# Fitting a minibinder to an archaeal THUMP domain-containing protein

How can a small protein cover a surface where arginines and lysines lie beside exposed hydrophobic side chains? Charged groups need partners to replace the water they lose, while nonpolar groups need close packing. That is the problem at this site on a THUMP domain-containing protein from Archaea.

Target sequence: MYDFNMLVSFRRGDYWLAVGEIKRILKELEDETPIVKGTLAWGIIGVKTVLDPREVIREVRKQFIAEPMYLEHSIKWIPIDAWTASDIESMKEVLEELKETILPGEKRGMKVHKRRYTLHHSIEIIHELAELIDEKVDLENPDKIVRIDVLENNAGISVGPPS

Starting minibinder, 86 residues: SEYERSLRELIRYLAENRESIQEMSEEEQEEGYNEFMDKLKEMMRKMSKEEREEFYDRMDFIFDLLEDIFFDVDTIFLYFDDDDDD

Structure prediction before any mutation:
């Protein structure tokens, strides 16, 4: 089972440069010993940091907006709150716990990224899990997004504000 | 705005040429992807910082589309009743 707390996509052909960039950025934020390594999904690096992933991502976004060349090799930095097996039942169990962070009246969206996964189509996953997240979906202006990244037998799940 | 129109045209191009792009060699796809990313960053460099903040969430959609085309990622959004995709 993966235990990364971030996934980072990277520019094609730049794997080792992206690894170096990620480590350099985390060192600047005072994590000198992150785990940074490839996943089985092409173009996706797994990261385990002692830092708060959302604080890291907020700072990375801030720096990229200030100077778009700040990220030369990495692209999207994605927080992961939990890992589970990629079957629907396992994902439902994790989502039942994580949905408690969505307050009543908050608008919500769901996004599924599926890589090297053939058990269920993404639309089937969304339909099955959406039944756990009742009411008021707003894909344009959600207050919270449930993000699911399926990498073959592992599903990384996060629930949080859009950015 | 001019950047919003340019971005929509770019999105349309990618969507209309998805199959053609996916049939390219790995090296051609890599070059095309990197060139596209360089163009997006150059567009952002011409914006003010405030304009880039407003533009950032639209770029997130573009990154999802690029992952779908170039990294073979099945991306899908939850569509209950709010989808106005025409």
């Amino acid at each position: 089972m993966y235990d990364f707390n971030m996934l980072v996509s990277f520019r094609r052909g730049d794997y080792w440069l992206a690894v170096g960039e990620i480590k350099r950025i985390l060192k600047e934020l005072e994590d000198e010993t992150p785990i940074v390594k490839g996943t089985l999904a092409w173009g996706i690096i797994g990261v385990k940091t002692v830092l708060d992933p959302r604080e890291v991502i907020r700072e990375v976004r801030k720096q990229f907006i200030a100077e778009p060349m700040y990220l030369e090799h990495s692209i999207k930095w994605i927080p992961i709150d939990a890992w589970t097996a990629s079957d629907i039942e396992s994902m439902k169990e994790v989502l039942e716990e994580l949905k408690e962070t969505i307050l009543p009246g908050e608008k919500r969206g769901m996004k599924v990224h599926k890589r090297r996964y053939t058990l269920h189509h993404s639309i089937e996953i969304i339909h099955e899990l959406a039944e756990l997240i009742d009411e008021k979906v707003d894909l344009e202006n959600p207050d919270k997004i449930v993000r699911i990244d399926v990498l073959e037998n592992n599903a990384g799940i996060s629930v949080g504000p859009p950015s | 705005s001019e950047y919003e129109r340019s971005l929509r045209e770019l999105i349309r191009y990618l969507a209309e040429n998805r199959e053609s792009i996916q049939e390219m060699s790995e090296e051609e796809q890599e070059e095309g992807y990197n060139e596209f990313m360089d163009k997006l960053k150059e567009m952002m460099r011409k914006m003010s910082k405030e304009e880039r903040e407003e533009f950032y969430d639209r770029m997130d959609f573009i990154f999802d589309l690029l992952e779908d085309i170039f990294f073979d990622v099945d991306t899908i959004f939850l569509y209950f009743d709010d989808d106005d995709d025409d």

All structures and binding effects here are inferred by computation, not measured. Each mutant is compared with the parent sequence, meaning the best design so far. Mutations are always in the binder.

## 1. R52Y

To start simply, what does R52Y do to affinity for the target?

Prediction: It reduces it sharply, so the parent sequence stays.

In binder helix 3, R52 hydrogen-bonds to the backbone of target I65 and A66 and rests against I65 and P68. The mutant has no reliable bound structure. Tyrosine probably cannot reproduce arginine's arrangement of hydrogen-bond donors.

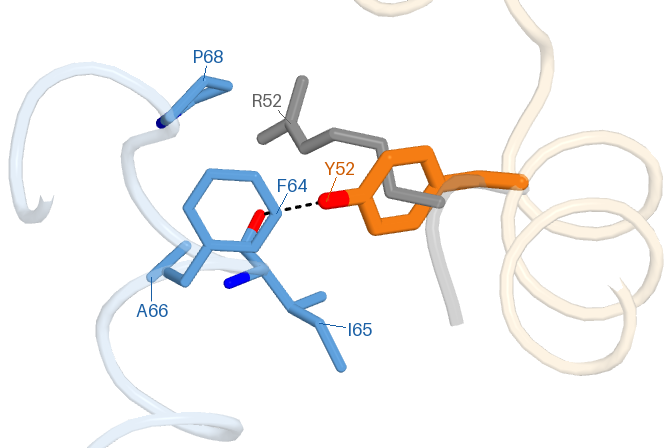
R52Y near target F64, I65, A66 and P68, with the old side chain gray, the new one orange and target residues blue. The close-ups each come from a single predicted structure, whose polar contacts are dashed; the text goes by what most predictions agree on, which may be fewer bonds.

## 2. Y33G+M59F+D74N+D82K

In what direction, if any, would Y33G+M59F+D74N+D82K move binding?

Prediction: It stays about level, and the mutations are dropped.

Binder position 33 loses its packing against target R11 and I75, and position 59 leaves target F64. Loop residue 74 gives up its salt bridge and backbone hydrogen bond to target K114, while position 82 had little contact to lose. Binder M37 gains contact with target I75, but the contacts do not explain why so many losses are tolerated.

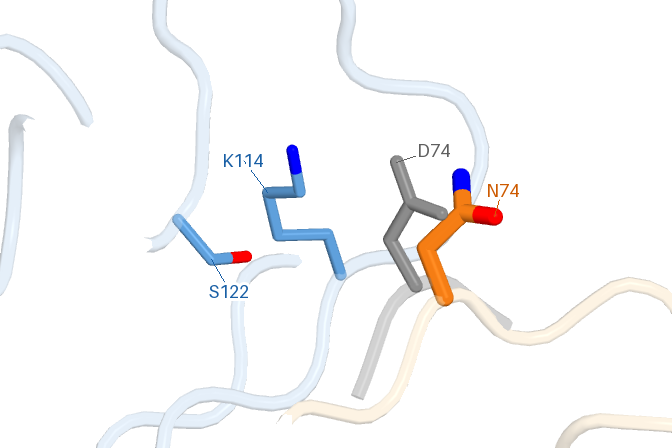
D74N with target K114 and S122.

## 3. D38W+D60E+Y79W+D82Y

Is D38W+D60E+Y79W+D82Y an upgrade over the parent sequence?

Prediction: No, it is a large downgrade and is discarded.

In the parent sequence, D38 pairs with target R11 and D60 with target K76 and K111. Binder Y79 lies against target L139, and binder D82 grazes target V137. The mutant cannot be placed with confidence. Disturbed salt bridges may contribute, but no single mutation can be blamed.

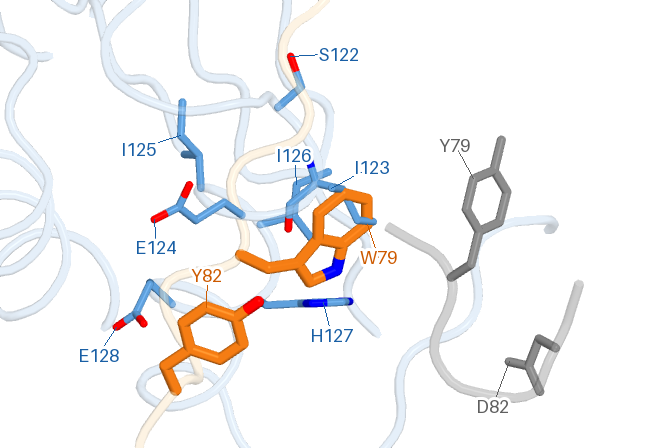
Y79W and D82Y overlaid on the parent sequence's pose, beside target S122 through E128.

## 4. N34Y

Would N34Y strengthen the binder's grip?

Prediction: No, it weakens the grip, and N34 stays.

N34, in binder helix 2, nestles against target R11 and hydrogen-bonds to it. No dependable pose emerges with tyrosine, whose ring may be too bulky for this polar contact.

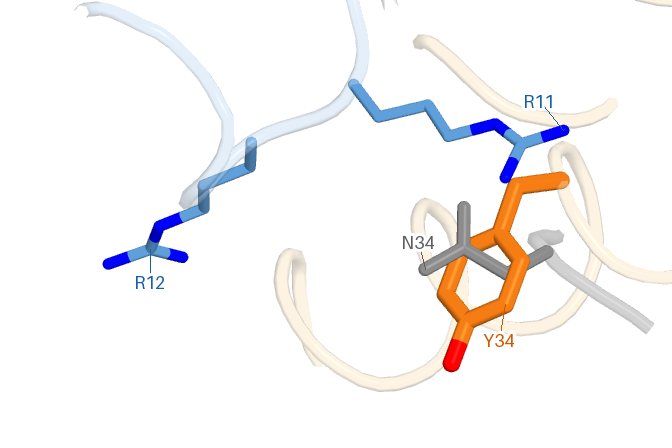
N34Y with target R11 and R12.

## 5. F71P

What does F71P do to affinity?

Prediction: It reduces it greatly, so F71 is retained.

F71 sits at the end of binder helix 3, against target R12. The mutant's placement is uncertain. Proline removes both the aromatic face and a backbone hydrogen-bond donor, so it may cost packing and distort the helix.

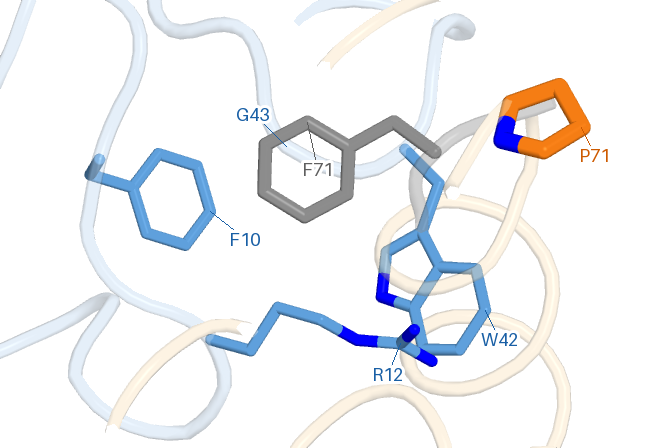
F71P overlaid on the parent sequence's pose, with target F10, R12, W42 and G43.

## 6. D64K

Which way, if any, would D64K move binding?

Prediction: Downward, and the parent sequence stands.

D64, in binder helix 3, forms salt bridges with target K76 and K111 and a hydrogen bond with target H113. The mutant finds no convincing pose, plausibly because it puts a positive charge beside those lysines.

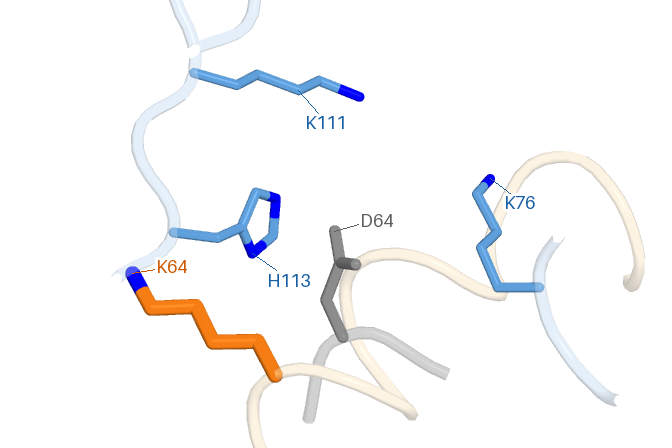
D64K with target K76, K111 and H113.

## 7. F80I

Is F80I an upgrade for binding?

Prediction: No, it is a sideways move and is not kept.

In binder helix 4, F80 touches target A130 and V137, whereas isoleucine meets target L139. Elsewhere, binder M37 gains target I75 and binder V73 loses target H113. These exchanges of packing appear to balance.

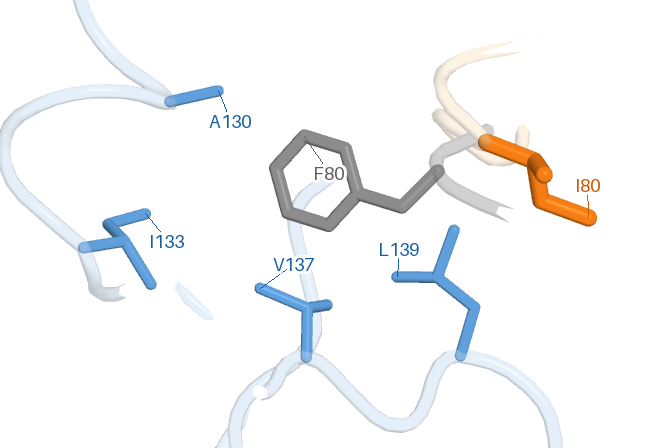
F80I with target A130, I133, V137 and L139.

## 8. E26K

Would E26K tighten the binder's hold?

Prediction: Yes, it strengthens binding, and this mutant becomes the parent sequence.

E26, in binder helix 2, pairs with target R12 and leans on target W42. Lysine makes no lasting contact. Binder M37 now reaches target I75, and binder D74 gains a backbone hydrogen bond to target S122, although some contacts with target R11 and P68 disappear.

The benefit may be indirect, and the contacts do not settle its cause. The M37 contact also appears in mutants 2 and 7 without a predicted gain.

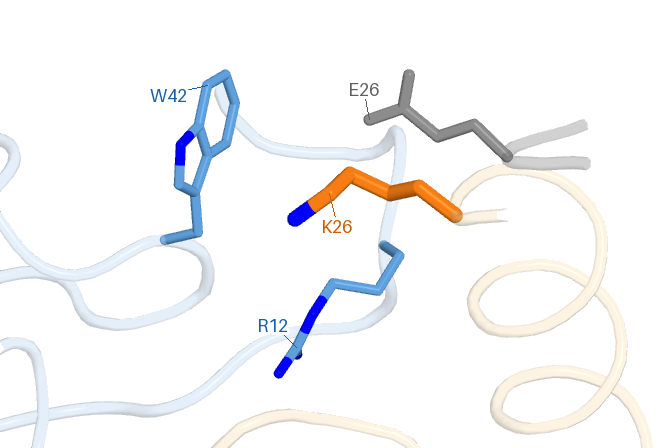
E26K with target R12 and W42.

## 9. N34D

Put simply, what does N34D do to affinity?

Prediction: It reduces it sharply, and the parent sequence keeps N34.

Binder N34 now lies along target R11 and hydrogen-bonds to the backbone of target R12. Aspartate replaces these contacts with a salt bridge to R11. Its side chain cannot donate a hydrogen bond, so this result and N34Y together suggest that the position suits a compact amide.

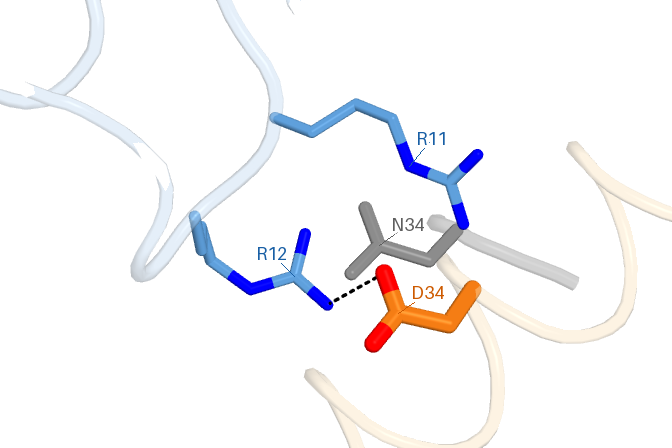
N34D with target R11 and R12.

## 10. E30D

In what direction would E30D move binding, if at all?

Prediction: It stays roughly put, so E30 remains.

Either acid at this helix 2 position rests against target R12. The binder shifts and its D74 loses the backbone hydrogen bond to target S122, but the shorter side chain seems adequate.

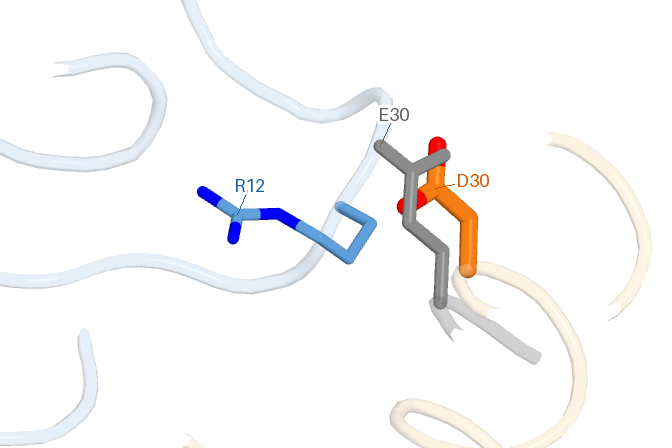
E30D with target R12.

## 11. D38W

Does D38W improve on the parent sequence?

Prediction: No, it is a downgrade and is left behind.

D38, in binder helix 2, forms a salt bridge with target R11, while tryptophan finds no stable partner. The binder moves, rearranging its contacts around target R11 and R12. Losing the charge pair is a likely cause and may also have contributed in mutant 3.

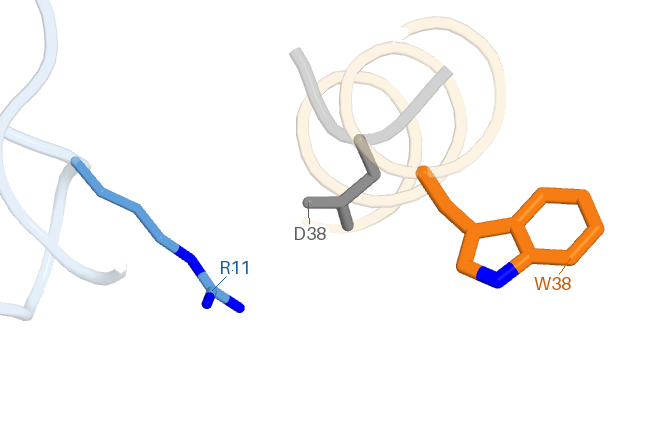
D38W with target R11.

## 12. I76N

Would I76N strengthen the grip on the target?

Prediction: Yes, it does, and I76N joins E26K in the parent sequence.

This binder loop residue keeps its backbone hydrogen bond with target V112 and its packing against target S122 and I126, losing only I123. A polar side chain might suit a partly exposed loop, but no new contact explains the result.

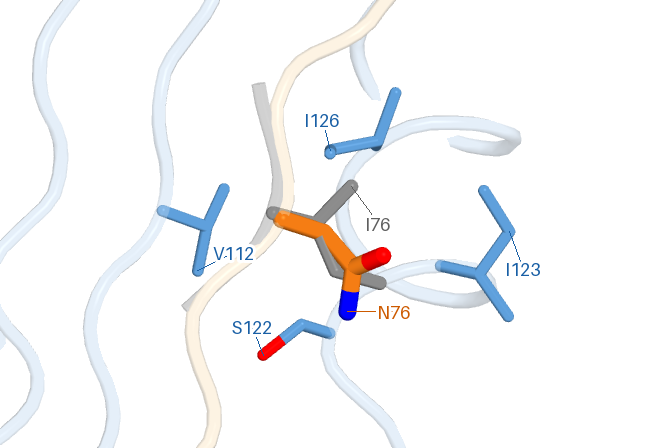
I76N with target V112, S122, I123 and I126.

## 13. K26Y+Y56F+F63L+F80D

What does K26Y+Y56F+F63L+F80D do to affinity?

Prediction: It leaves it about the same, and the set is not adopted.

In binder helix 3, F56 keeps tyrosine's contacts with target R61, F64 and I65, and L63 keeps phenylalanine's contacts with target I75 and K76. Binder positions 26 and 80 only brush the target before and after. Nonpolar packing may matter more here than the exact side chain, though opposing effects could cancel.

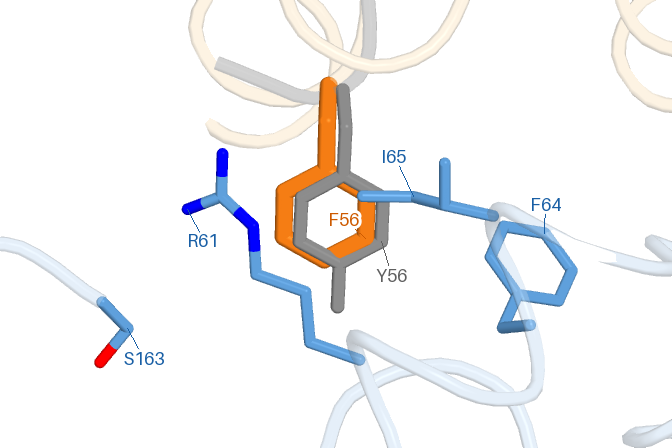
Y56F with target R61, F64, I65 and S163.

## 14. E67H

Where, if anywhere, would E67H take binding?

Prediction: Steeply downward, so E67 stays.

E67, in binder helix 3, forms a salt bridge with target R115. The mutant has no trustworthy bound arrangement. Histidine is mostly neutral and probably cannot replace the carboxylate as a partner for arginine.

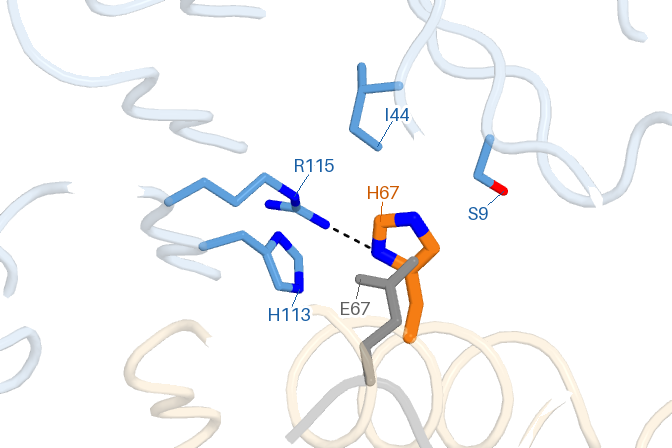
E67H with target S9, I44, H113 and R115.

## 15. Y33F+E53L+D64E+V73R

Is Y33F+E53L+D64E+V73R an upgrade for binding?

Prediction: Yes, it is an upgrade, and all four mutations enter the parent sequence.

Binder F33 retains contact with target R12 and I75. Binder L53 still meets target I65, now with a nonpolar side chain. The longer E64 keeps the salt bridge to target K111 and the hydrogen bond to H113, and trades its K76 salt bridge for one with target R147. Binder R73 loses valine's packing against target H113 and R115.

The pose shifts, adding hydrogen bonds from binder E67 to target S9 and from binder D68 to target H113, while binder D74 loses hydrogen bonds. Longer reach at 64 and a nonpolar match at 53 are plausible benefits, but neither is tested alone.

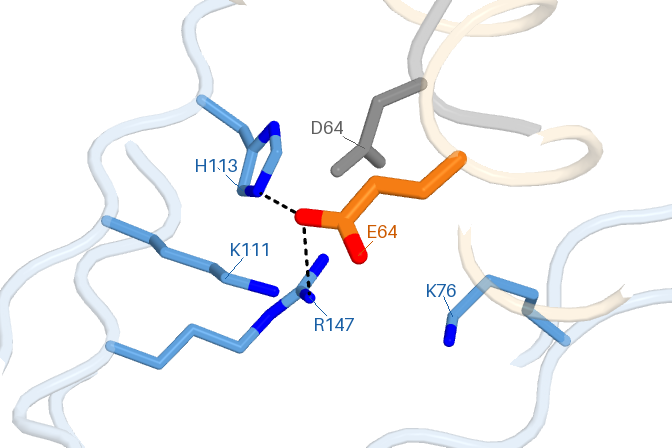
D64E with target K76, K111, H113 and R147.

## 16. K26V+D38E+Y56A+D60E

Would K26V+D38E+Y56A+D60E give a firmer grip?

Prediction: No, it weakens the grip severely, and the parent sequence is unchanged.

Beforehand, binder K26 touches target W42, and binder Y56 covers target R61, F64 and I65. Binder D38 and D60 pair with target R11 and K76, respectively. The mutant yields no clear pose. Removing the ring at 56 is a reasonable suspect, but the longer acids or the valine could also contribute.

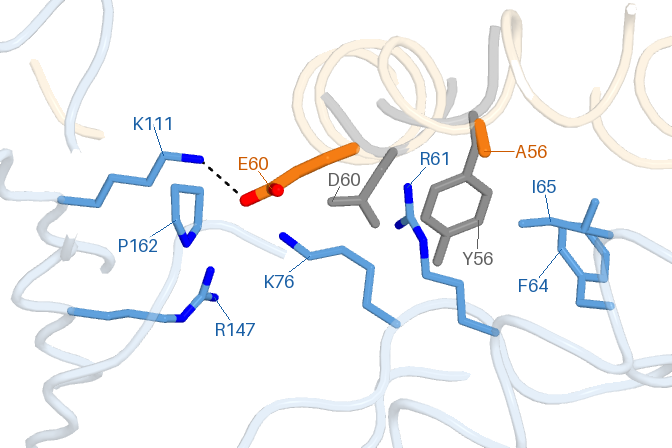
Y56A and D60E with target R61, F64, I65, K76, K111 and R147.

## What this target wants from a binder

The best design is mutant 15, which carries E26K+Y33F+E53L+D64E+V73R+I76N and is predicted to bind far better than the start.

Final sequence: SEYERSLRELIRYLAENRESIQEMSKEEQEEGFNEFMDKLKEMMRKMSKEERLEFYDRMDFIFELLEDIFFDRDTNFLYFDDDDDD

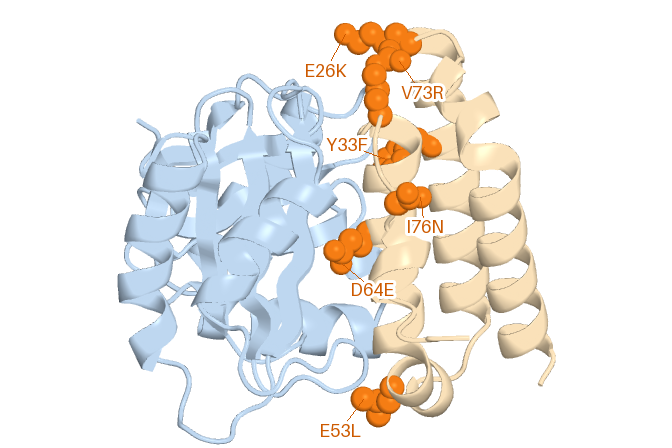
The final complex, with the target pale blue, the binder pale orange and side chains that differ from the start as orange spheres.

The predictions favor acids on binder helices 2 and 3 facing the target's basic residues: D38 toward R11, D60 toward K76, E64 toward K111 and R147, and E67 toward R12 and R115. They also favor hydrogen-bond donors for the target backbone, namely asparagine at binder position 34 and arginine at 52.

For packing, the favored design places its Y56 and L53 on the target patch around I65, its F33, M37 and F63 around target I75, and its F71 against target R12. Binder positions 26, 30, 76 and 80 appear more adaptable, with lysine preferred to glutamate at 26 and asparagine to isoleucine at 76.

The predictions argue against removing or reversing the charge at binder positions 38, 64 and 67, against tyrosine at 34 or 52, and against proline at 71. They also disfavor aspartate at 34, where a new salt bridge comes at the expense of a hydrogen bond to the target backbone.